# Substitutions in a minibinder against a hemerythrin-like domain-containing protein

The target was a hemerythrin-like domain-containing protein.

Target sequence: MGHGGDVIAELTTDHGEVEEMFGEIEALPSGDPRRKECVDKVTIELVRHSVAEEAYLYPAVREHVPDGDAIADRELEDHAEAERTLKALERCEADDPDFDLLITQLMTEIRAHIRDEEENLFPRLRASCSAEALNSLGDKVRTAKKTAPTRPHPAAPDTPPANKLLAPGMGLVDRMRDALSGRGKDD

Starting binder sequence: LRELLSEEEWKKVKKIIEDWLEPQTNIAYFRNRGNEEGLKKRLREIREQLEEAIEEIKKWVKENR

The predicted pose of the binder on its target:
Amino acid sequence: MGHGGDVIAELTTDHGEVEEMFGEIEALPSGDPRRKECVDKVTIELVRHSVAEEAYLYPAVREHVPDGDAIADRELEDHAEAERTLKALERCEADDPDFDLLITQLMTEIRAHIRDEEENLFPRLRASCSAEALNSLGDKVRTAKKTAPTRPHPAAPDTPPANKLLAPGMGLVDRMRDALSGRGKDD
Amino acid sequence: LRELLSEEEWKKVKKIIEDWLEPQTNIAYFRNRGNEEGLKKRLREIREQLEEAIEEIKKWVKENR
């Protein structure tokens, strides 16, 4: 989970892992309870990833990238949309009629979001920031993921400073709940 | 909290708390080198967050077994 490199390398690796998990879900037949298990795992990784971006990446985009506020606002809206979809999935079992629709919606939303970050946001951030700044952001994002929530919290703040103040406490509760319920465990 | 959990459950939860505390306390000590009052304040904030999370999980456990 903590990978390495600068913030762009770190988050790009996260994106690849998410796409791999989407592929695993797609390979399982409709109604298979293992699809729900995979959705729980990808939810954990998506929420950790997204919270870290909200805490450090998007504020850096606002600060350093021309037109950065507009870029950051769009990415945050994508996160809010995806988090609502993840929350709806949390309530669904694999045999629920809405489950397949929500998975398709999630994959569409996340794939489009990842494409925009990798093709638009990341090149602009690299052009605007020193290598040292990108490495420092990588360290901050890796640290943020260690204490981030693992469950969707659509009502939680998604911009600093409130998000940074509240995320670690939500993350602690989420992780204790996960451990006591078995959510996110490998078979 | 420990009184509500089995030995195995407590071992898992204890490790989660320890892993959660370590990065935050490390950052607190680093950022507040030479600033004893700032360090005390930050450690108090972390402790308060922990206490709040413990109360929340205790409630969840009682409601969900």
């Amino acid at each position: 989970m903590g990978h390495g490199g600068d913030v762009i390398a770190e988050l790009t690796t996260d994106h690849g892992e998410v796409e791999e998990m989407f592929g695993e879900i797609e390979a399982l037949p409709s109604g298979d309870p293992r699809r729900k298990e995979c959705v729980d795992k990808v939810t954990i990784e998506l929420v950790r990833h997204s919270v870290a971006e909200e805490a450090y990446l998007y504020p850096a985009v606002r600060e350093h990238v021309p037109d950065g506020d507009a870029i950051a606002d769009r990415e945050l809206e994508d996160h809010a949309e995806a988090e609502r979809t993840l929350k709806a999935l949390e309530r669904c079992e694999a045999d629920d009629p809405d489950f397949d629709l929500l998975i398709t919606q999630l994959m569409t939303e996340i794939r489009a979001h990842i494409r925009d970050e990798e093709e638009n946001l990341f090149p602009r951030l690299r052009a605007s920031c020193s290598a040292e700044a990108l490495n420092s952001l990588g360290d901050k994002v890796r640290t943020a993921k260690k204490t981030a929530p693992t469950r969707p919290h659509p009502a939680a703040p998604d911009t600093p400073p409130a998000n940074k103040l509240l995320a670690p406490g939500m993350g602690l509760v989420d992780r204790m709940r996960d451990a006591l319920s078995g959510r996110g465990k490998d078979d | 909290l420990r009184e509500l959990l089995s030995e195995e459950e407590w071992k898992k939860v204890k490790k989660i708390i320890e892993d959660w505390l370590e990065p935050q306390t490390n950052i607190a000590y680093f950022r507040n080198r030479g600033n004893e009052e700032g360090l005390k304040k930050r450690l108090r904030e972390i402790r308060e967050q922990l206490e709040e999370a413990i109360e929340e999980i205790k409630k969840w456990v009682k409601e969900n077994r």

Every structure and outcome here reflects a computed prediction of the interface, and none was measured in a laboratory.

## Step 1: Ile27Glu, Glu37Lys, Arg42Glu, Leu50Met

Ile27, on the binder's first helix, only grazed target Thr143, as Leu50 on the second helix grazed target Leu172. Glu37 and Arg42, also on the second helix, had no lasting target contact.

Predicted binding improved, and the variant became the running best. Glu27 now rested against Thr143 and Met50 against Leu172. This fuller packing probably helped, although no substitution could be credited individually.

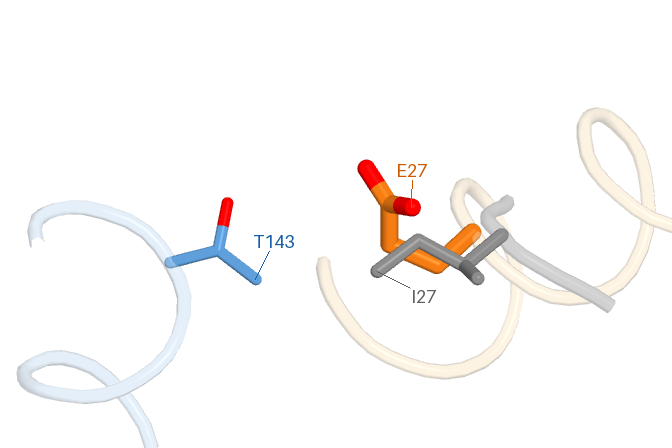
Ile27Glu beside target Thr143, with the old side chain gray, the new one orange and the target residue blue. Here and below, any dashes link polar atoms that lie close in one sampled model; the text follows the consensus of the predictions, so the two can differ.

## Step 2: Tyr29Lys, Lys40Glu, Trp60Glu

Trp60, late in the second helix, lay against target Arg177 and Leu180. Binder Tyr29 and Lys40 did not consistently reach the target.

The variant ranked higher, and all three substitutions were carried forward. Glu60 gave up Leu180 but formed a salt bridge with Arg177. Binder Glu56 also gained a bridge to that arginine, while binder Ile57 lost touch with it. Pairing the positive charge seemed to serve better than covering it with an aromatic ring.

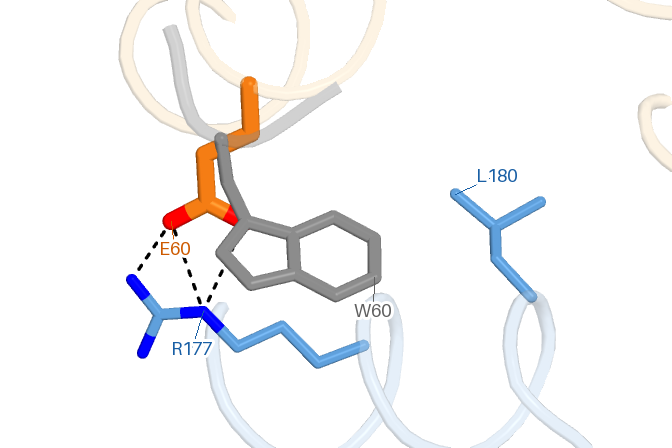
Trp60Glu with target Arg177 and Leu180.

## Step 3: Pro23Val, Glu27Ile, Glu40Lys, Glu60Trp

On the first helix, Pro23 touched target Lys146 and Glu27 touched target Thr143. Glu60 paired with target Arg177, while Glu40 had no regular partner.

The set was predicted to be harmful and was dropped. Val23 met target Ala144, and Ile27 moved to target Val51, Glu54 and Ala55, suggesting a shifted pose. Trp60 covered target Arg177, Leu180 and Ser181 but could form no salt bridge. Either the shift or the lost pairing may have been responsible.

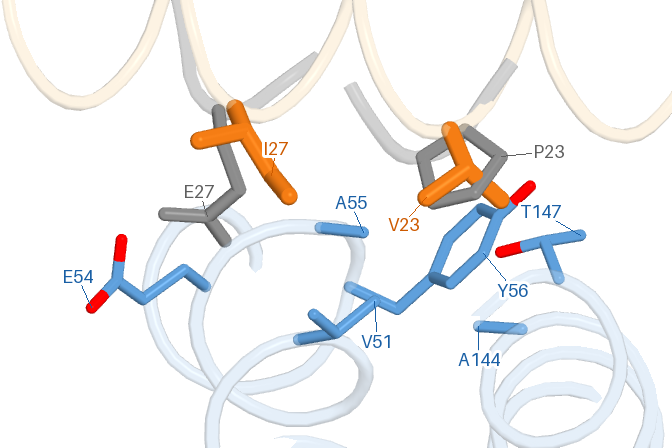
Pro23Val and Glu27Ile near target Val51, Glu54, Ala55 and Ala144, with the old binder superimposed on the new pose.

## Step 4: Glu27Tyr, Gln49Thr, Ala53Gly, Arg65Gln

On the second helix, Gln49 hydrogen-bonded to the backbone of target Leu165, and Ala53 sat against target Leu172. Glu27 touched target Thr143, and the binder's terminal Arg65 had no stable contact.

Predicted binding was greatly reduced, so the running best stood. The variant could not be placed reliably, leaving its contacts unknown. Glycine may have loosened the helix, and threonine may have been too short for the hydrogen bond.

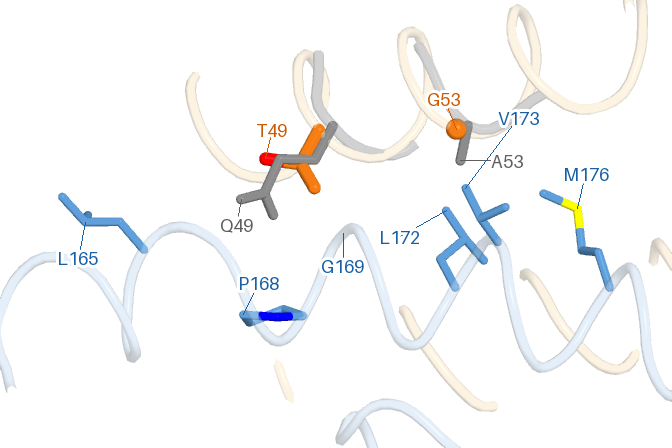
Ala53Gly and Gln49Thr with target residues including Leu165 and Leu172.

## Step 5: Glu9Leu, Ile16Met, Gln49Val

Along the first helix, Glu9 contacted target Leu180, and Ile16 lay against target Arg175 and Ala179. Gln49 bonded to the backbone of target Leu165.

This variant ranked far lower and was discarded. No dependable arrangement of the complex emerged. Valine could not have made glutamine's side-chain hydrogen bond, but the other substitutions may have mattered as much.

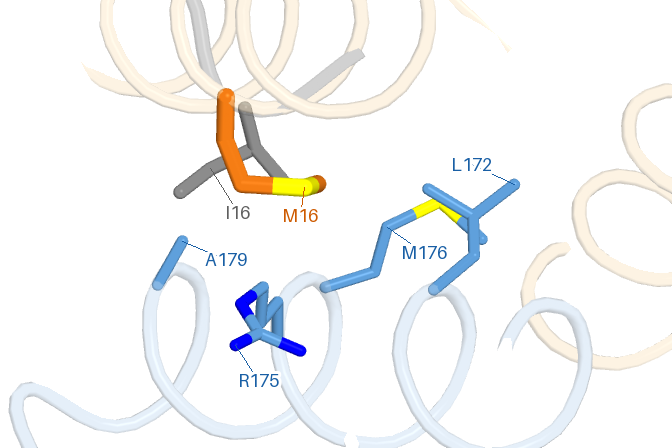
Ile16Met with target Leu172, Arg175, Met176 and Ala179.

## Step 6: Glu56Ile

Glu56, on the second helix, touched target Val173 and formed a salt bridge with target Arg177.

The substitution was predicted to be harmless but brought no clear gain, and the running best kept Glu56. Isoleucine preserved the Val173 contact without the bridge. Perhaps binder Glu60 satisfied the arginine well enough, or hydrophobic packing offset the loss.

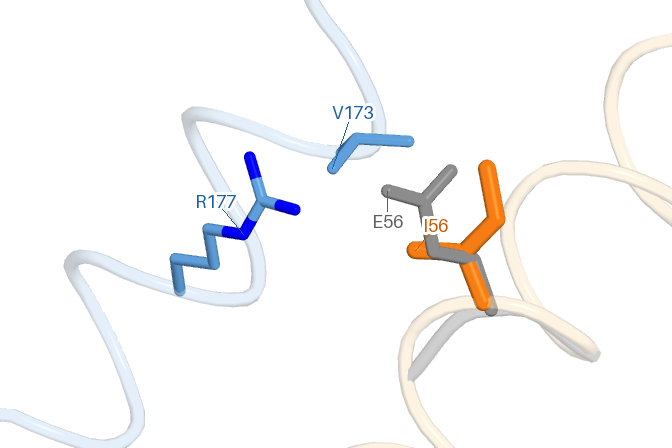
Glu56Ile with target Val173 and Arg177.

## Step 7: Pro23Val, Glu27Ile, Glu60Trp

This step repeated step 3 without Glu40Lys. Pro23, Glu27 and Glu60 had contacted target Lys146, Thr143 and Arg177, respectively.

Predicted binding was sharply reduced, and nothing was kept. The binder's placement was uncertain. These three substitutions sufficed to do harm, although the contacts did not explain why the fall exceeded that of step 3.

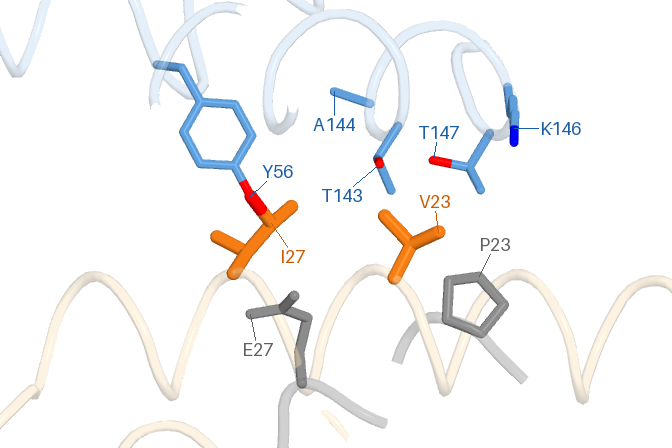
Pro23Val and Glu27Ile with target residues including Thr143, Lys146 and Thr147.

## Step 8: Leu5Tyr, Gln24Asn, Glu56Arg

Leu5, in the binder's opening loop, touched target Leu180. Gln24 on the first helix met target Thr147 and Pro168, and Glu56 engaged target Val173 and Arg177.

Together the substitutions were predicted to be very harmful and were set aside. Tyr5 still reached Leu180, but the shorter Asn24 only brushed its partners. Arg56 kept Val173 while bringing a positive charge close to Arg177. Since merely losing this bridge had been tolerated in step 6, repulsion or the looser fit of Asn24 seemed likelier causes.

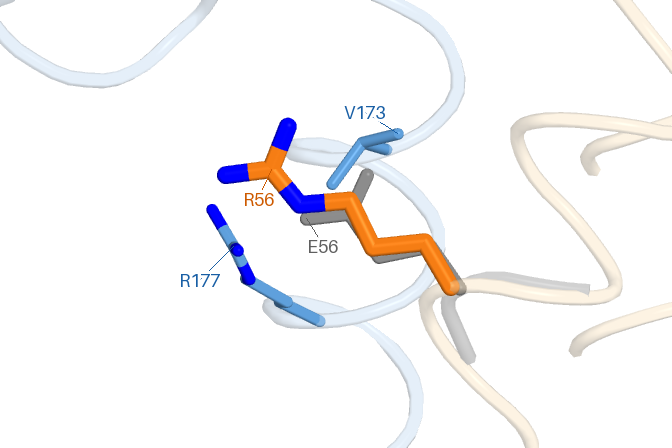
Glu56Arg with target Val173 and Arg177.

## Step 9: Ile54Leu

Ile54, on the second helix, made only glancing contact with target Met176.

Predicted binding was essentially unchanged, and Ile54 stayed. Leu54 settled against Met176 while binder Ile17 lost its hold there, so the substitution apparently traded one hydrophobic contact for another.

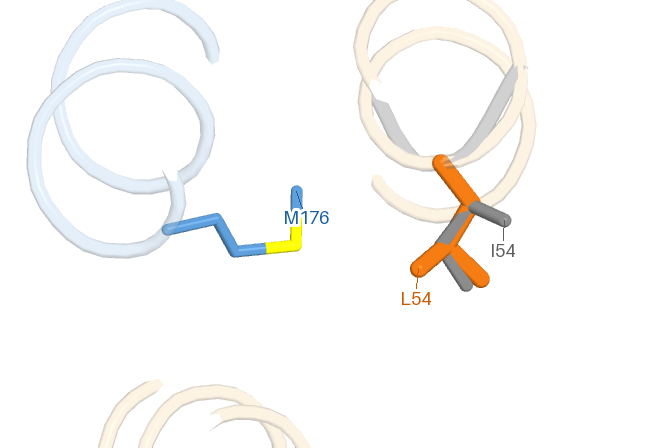
Ile54Leu with target Met176.

## Step 10: Glu9Leu, Ile16Leu, Arg44Tyr, Gln49Thr

Glu9 touched target Leu180, Ile16 met target Arg175 and Ala179, and Gln49 bonded to target Leu165. Arg44, on the second helix, had no persistent partner.

The variant ranked lower and was not retained. Leu9 kept Leu180, Leu16 met target Arg175 and Met176, and Tyr44 remained unengaged. Thr49 lost the hydrogen bond and only skimmed target Gly169. Binder Leu5 and Val13 also came off Leu180, and binder Ile17 off Met176, so thinner hydrophobic packing was a plausible cause.

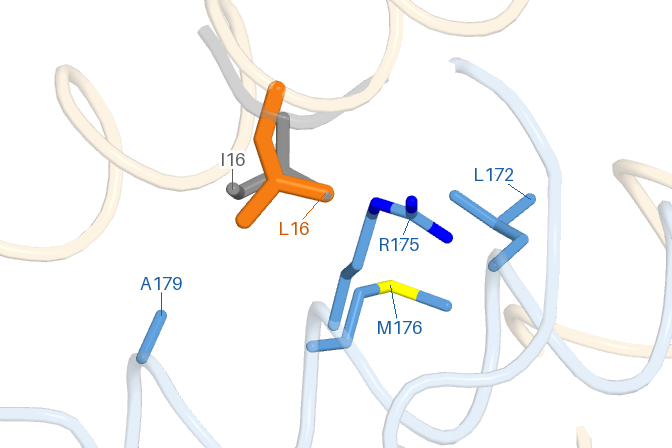
Ile16Leu with target Leu172, Arg175, Met176 and Ala179.

## Step 11: Ile17Gly, Trp20Val, Glu56Trp, Glu60Leu

Trp20, on the first helix, lay against target Thr147, Pro168 and Leu172 and hydrogen-bonded to the Pro168 backbone. Ile17 touched target Met176, and Glu56 and Glu60 paired with target Arg177.

A large reduction in predicted binding left the running best in place. No trustworthy pose was found. Shrinking the hydrophobic side chains while removing the arginine's acidic partners probably weakened both helices' hold.

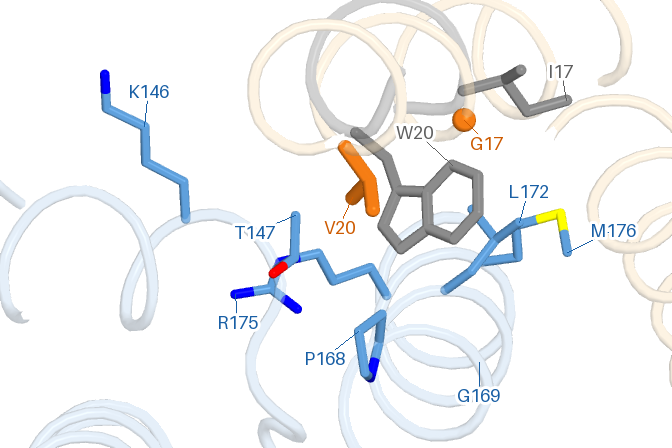
Trp20Val and Ile17Gly, overlaid on the earlier design's pose, near target Thr147, Pro168, Leu172 and Met176.

## Step 12: Pro23Val

Pro23 sat within the first helix, against target Lys146.

Alone, this substitution was predicted to be helpful, and it entered the running best. Val23 kept Lys146 and added target Thr147, which binder Gln24 relinquished. Valine may have fitted better, and it offered the backbone amide hydrogen that proline lacks, possibly steadying the helix. The losses in steps 3 and 7 therefore seemed to depend on the accompanying substitutions.

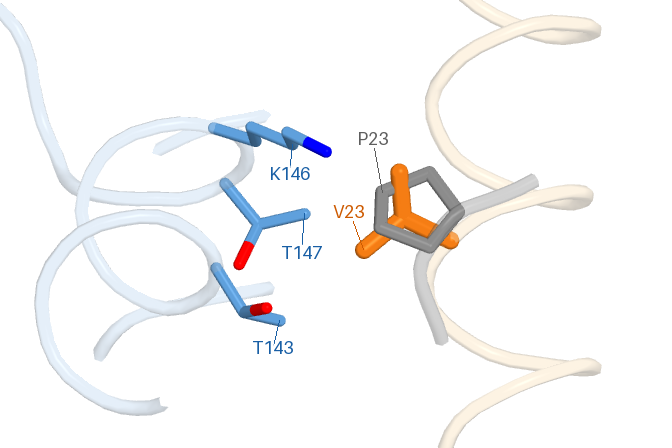
Pro23Val with target Thr143, Lys146 and Thr147.

## Step 13: Trp20Phe, Gln24Ile, Glu27Leu, Ala53Leu

Trp20 spanned target Thr147, Pro168 and Leu172. Binder Gln24 shared Pro168, binder Ala53 shared Leu172, and Glu27 touched target Thr143.

The combination ranked far lower and was dropped. Its pose was too uncertain to show contacts. Phenylalanine lacked the indole NH for bonding to Pro168, and Leu53 may have crowded Leu172, but neither effect was isolated.

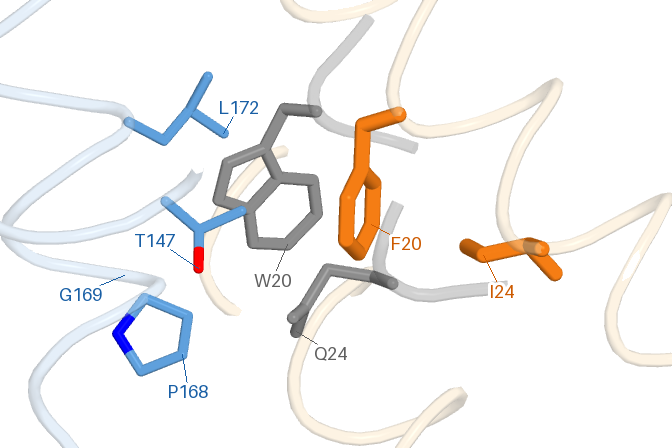
Trp20Phe and Gln24Ile, overlaid on the earlier design's pose, near target Thr147, Pro168, Gly169 and Leu172.

## Step 14: Leu5Tyr, Glu9His, Lys12Glu, Ile54Pro

Leu5 and Glu9 rested on target Leu180. Lys12, on the first helix, lightly touched target Ala179, as Ile54 did target Met176.

These substitutions were predicted to be strongly harmful, and none was kept. Tyr5 and His9 retained Leu180, Pro54 met Met176, and Glu12 packed against Ala179 and formed a salt bridge with target Lys185. Despite some further gains, binder Ile16, Met50 and Glu60 lost their packing against target Met176, Leu172 and Arg177, respectively. Proline may have distorted the second helix enough to outweigh the new contacts.

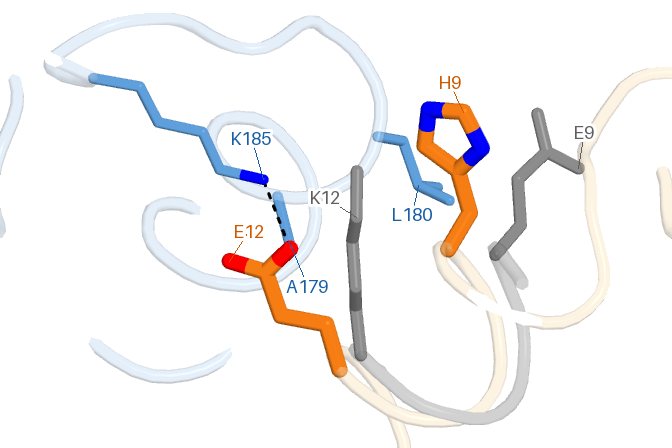
Lys12Glu and Glu9His with target Ala179, Leu180 and Lys185.

## Step 15: Glu27Tyr, Met50Tyr, Ile57Val, Val61Ala

Along the second helix, Met50 contacted target Leu172, Ile57 contacted target Met176, and Val61 just reached target Leu180. Glu27 lay against target Thr143.

Predicted binding was much reduced, and the running best remained. With no reliable placement, the cause stayed open. The tyrosines may have been too bulky, or Val57 and Ala61 too small to fill the interface.

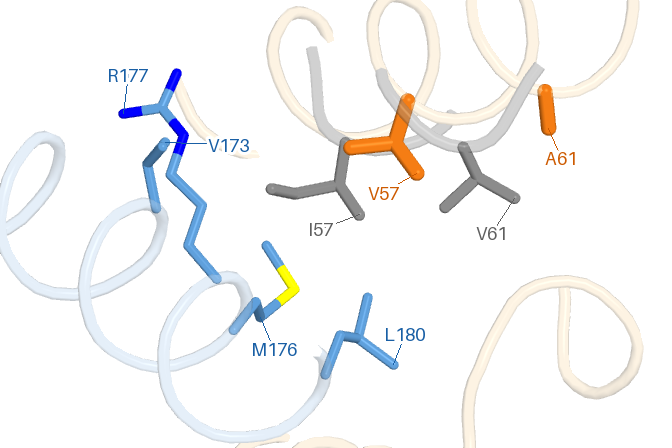
Ile57Val and Val61Ala, overlaid on the earlier design's pose, near target Val173, Met176, Arg177 and Leu180.

## Step 16: Glu9Gln, Ile54Met, Glu60Lys

Glu9 touched target Leu180, Ile54 grazed target Met176, and Glu60 formed a salt bridge with target Arg177.

The variant ranked lower and was set aside. Gln9 and Met54 made much the same contacts as their predecessors. Lys60, however, put a positive charge beside Arg177, and binder Glu56 lost its bridge too, making the charge reversal the likeliest cause.

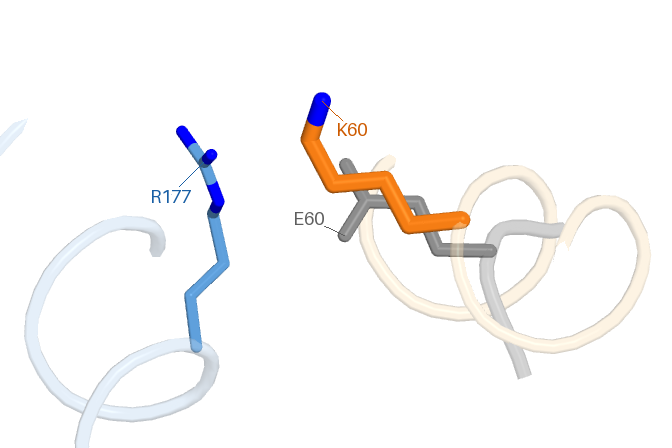
Glu60Lys with target Arg177.

## Step 17: Glu27Ile

Glu27 lay against target Thr143, and this substitution restored the starting residue.

It was predicted to be very harmful, so Glu27 stayed. Ile27 still touched Thr143, and the contacts did not explain the drop. A preference for a polar or acidic side chain here would fit the poor showing of every variant that introduced isoleucine, leucine or tyrosine, although only isoleucine was tested alone.

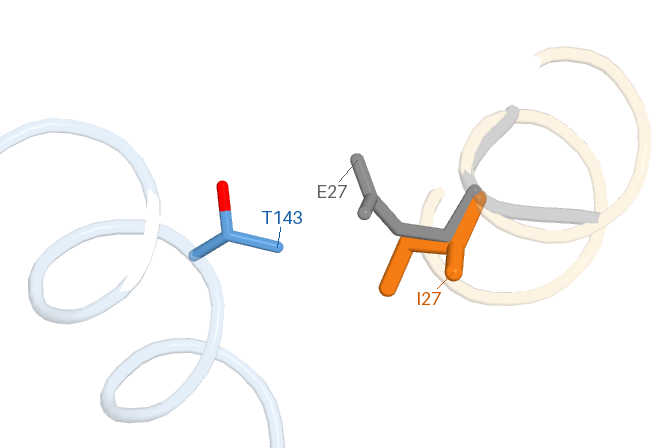
Glu27Ile with target Thr143.

## What the predictions favored

The best design came from step 12 and ranked far higher than the start, with a confidently predicted interface. It carried Pro23Val, Ile27Glu, Tyr29Lys, Glu37Lys, Lys40Glu, Arg42Glu, Leu50Met and Trp60Glu.

Final binder sequence: LRELLSEEEWKKVKKIIEDWLEVQTNEAKFRNRGNEKGLEKELREIREQMEEAIEEIKKEVKENR

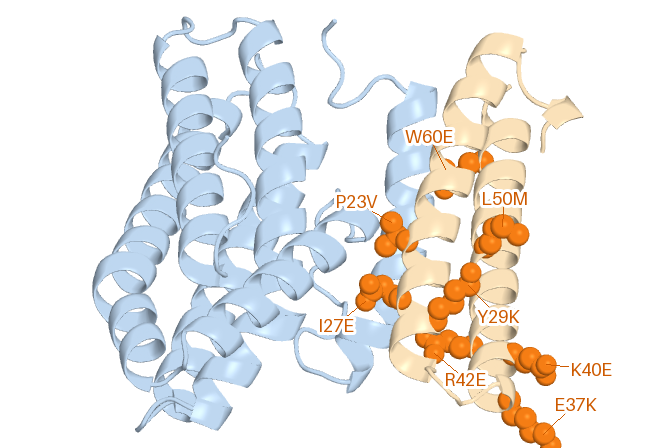
The final complex, with the target pale blue, the binder pale orange and the side chains that differ from the start as orange spheres.

The predictions favored hydrophobic cover for target Leu172, Met176 and Leu180, supplied by binder Leu5, Val13, Ile16, Ile17, Met50, Ala53 and Ile57. Binder Trp20 added a broad ring and a hydrogen bond to the backbone of target Pro168. None of these positions was varied alone, so their importance was inferred.

The most direct evidence supported valine over proline at binder position 23, against target Lys146 and Thr147, and glutamate over isoleucine at position 27, against target Thr143. Near target Arg177, the predictions favored an acidic residue at binder position 60, while position 56 tolerated isoleucine. They disfavored variants that put positive charge beside that arginine, made position 27 hydrophobic, replaced Trp20, or introduced glycine or proline into the binder's helices.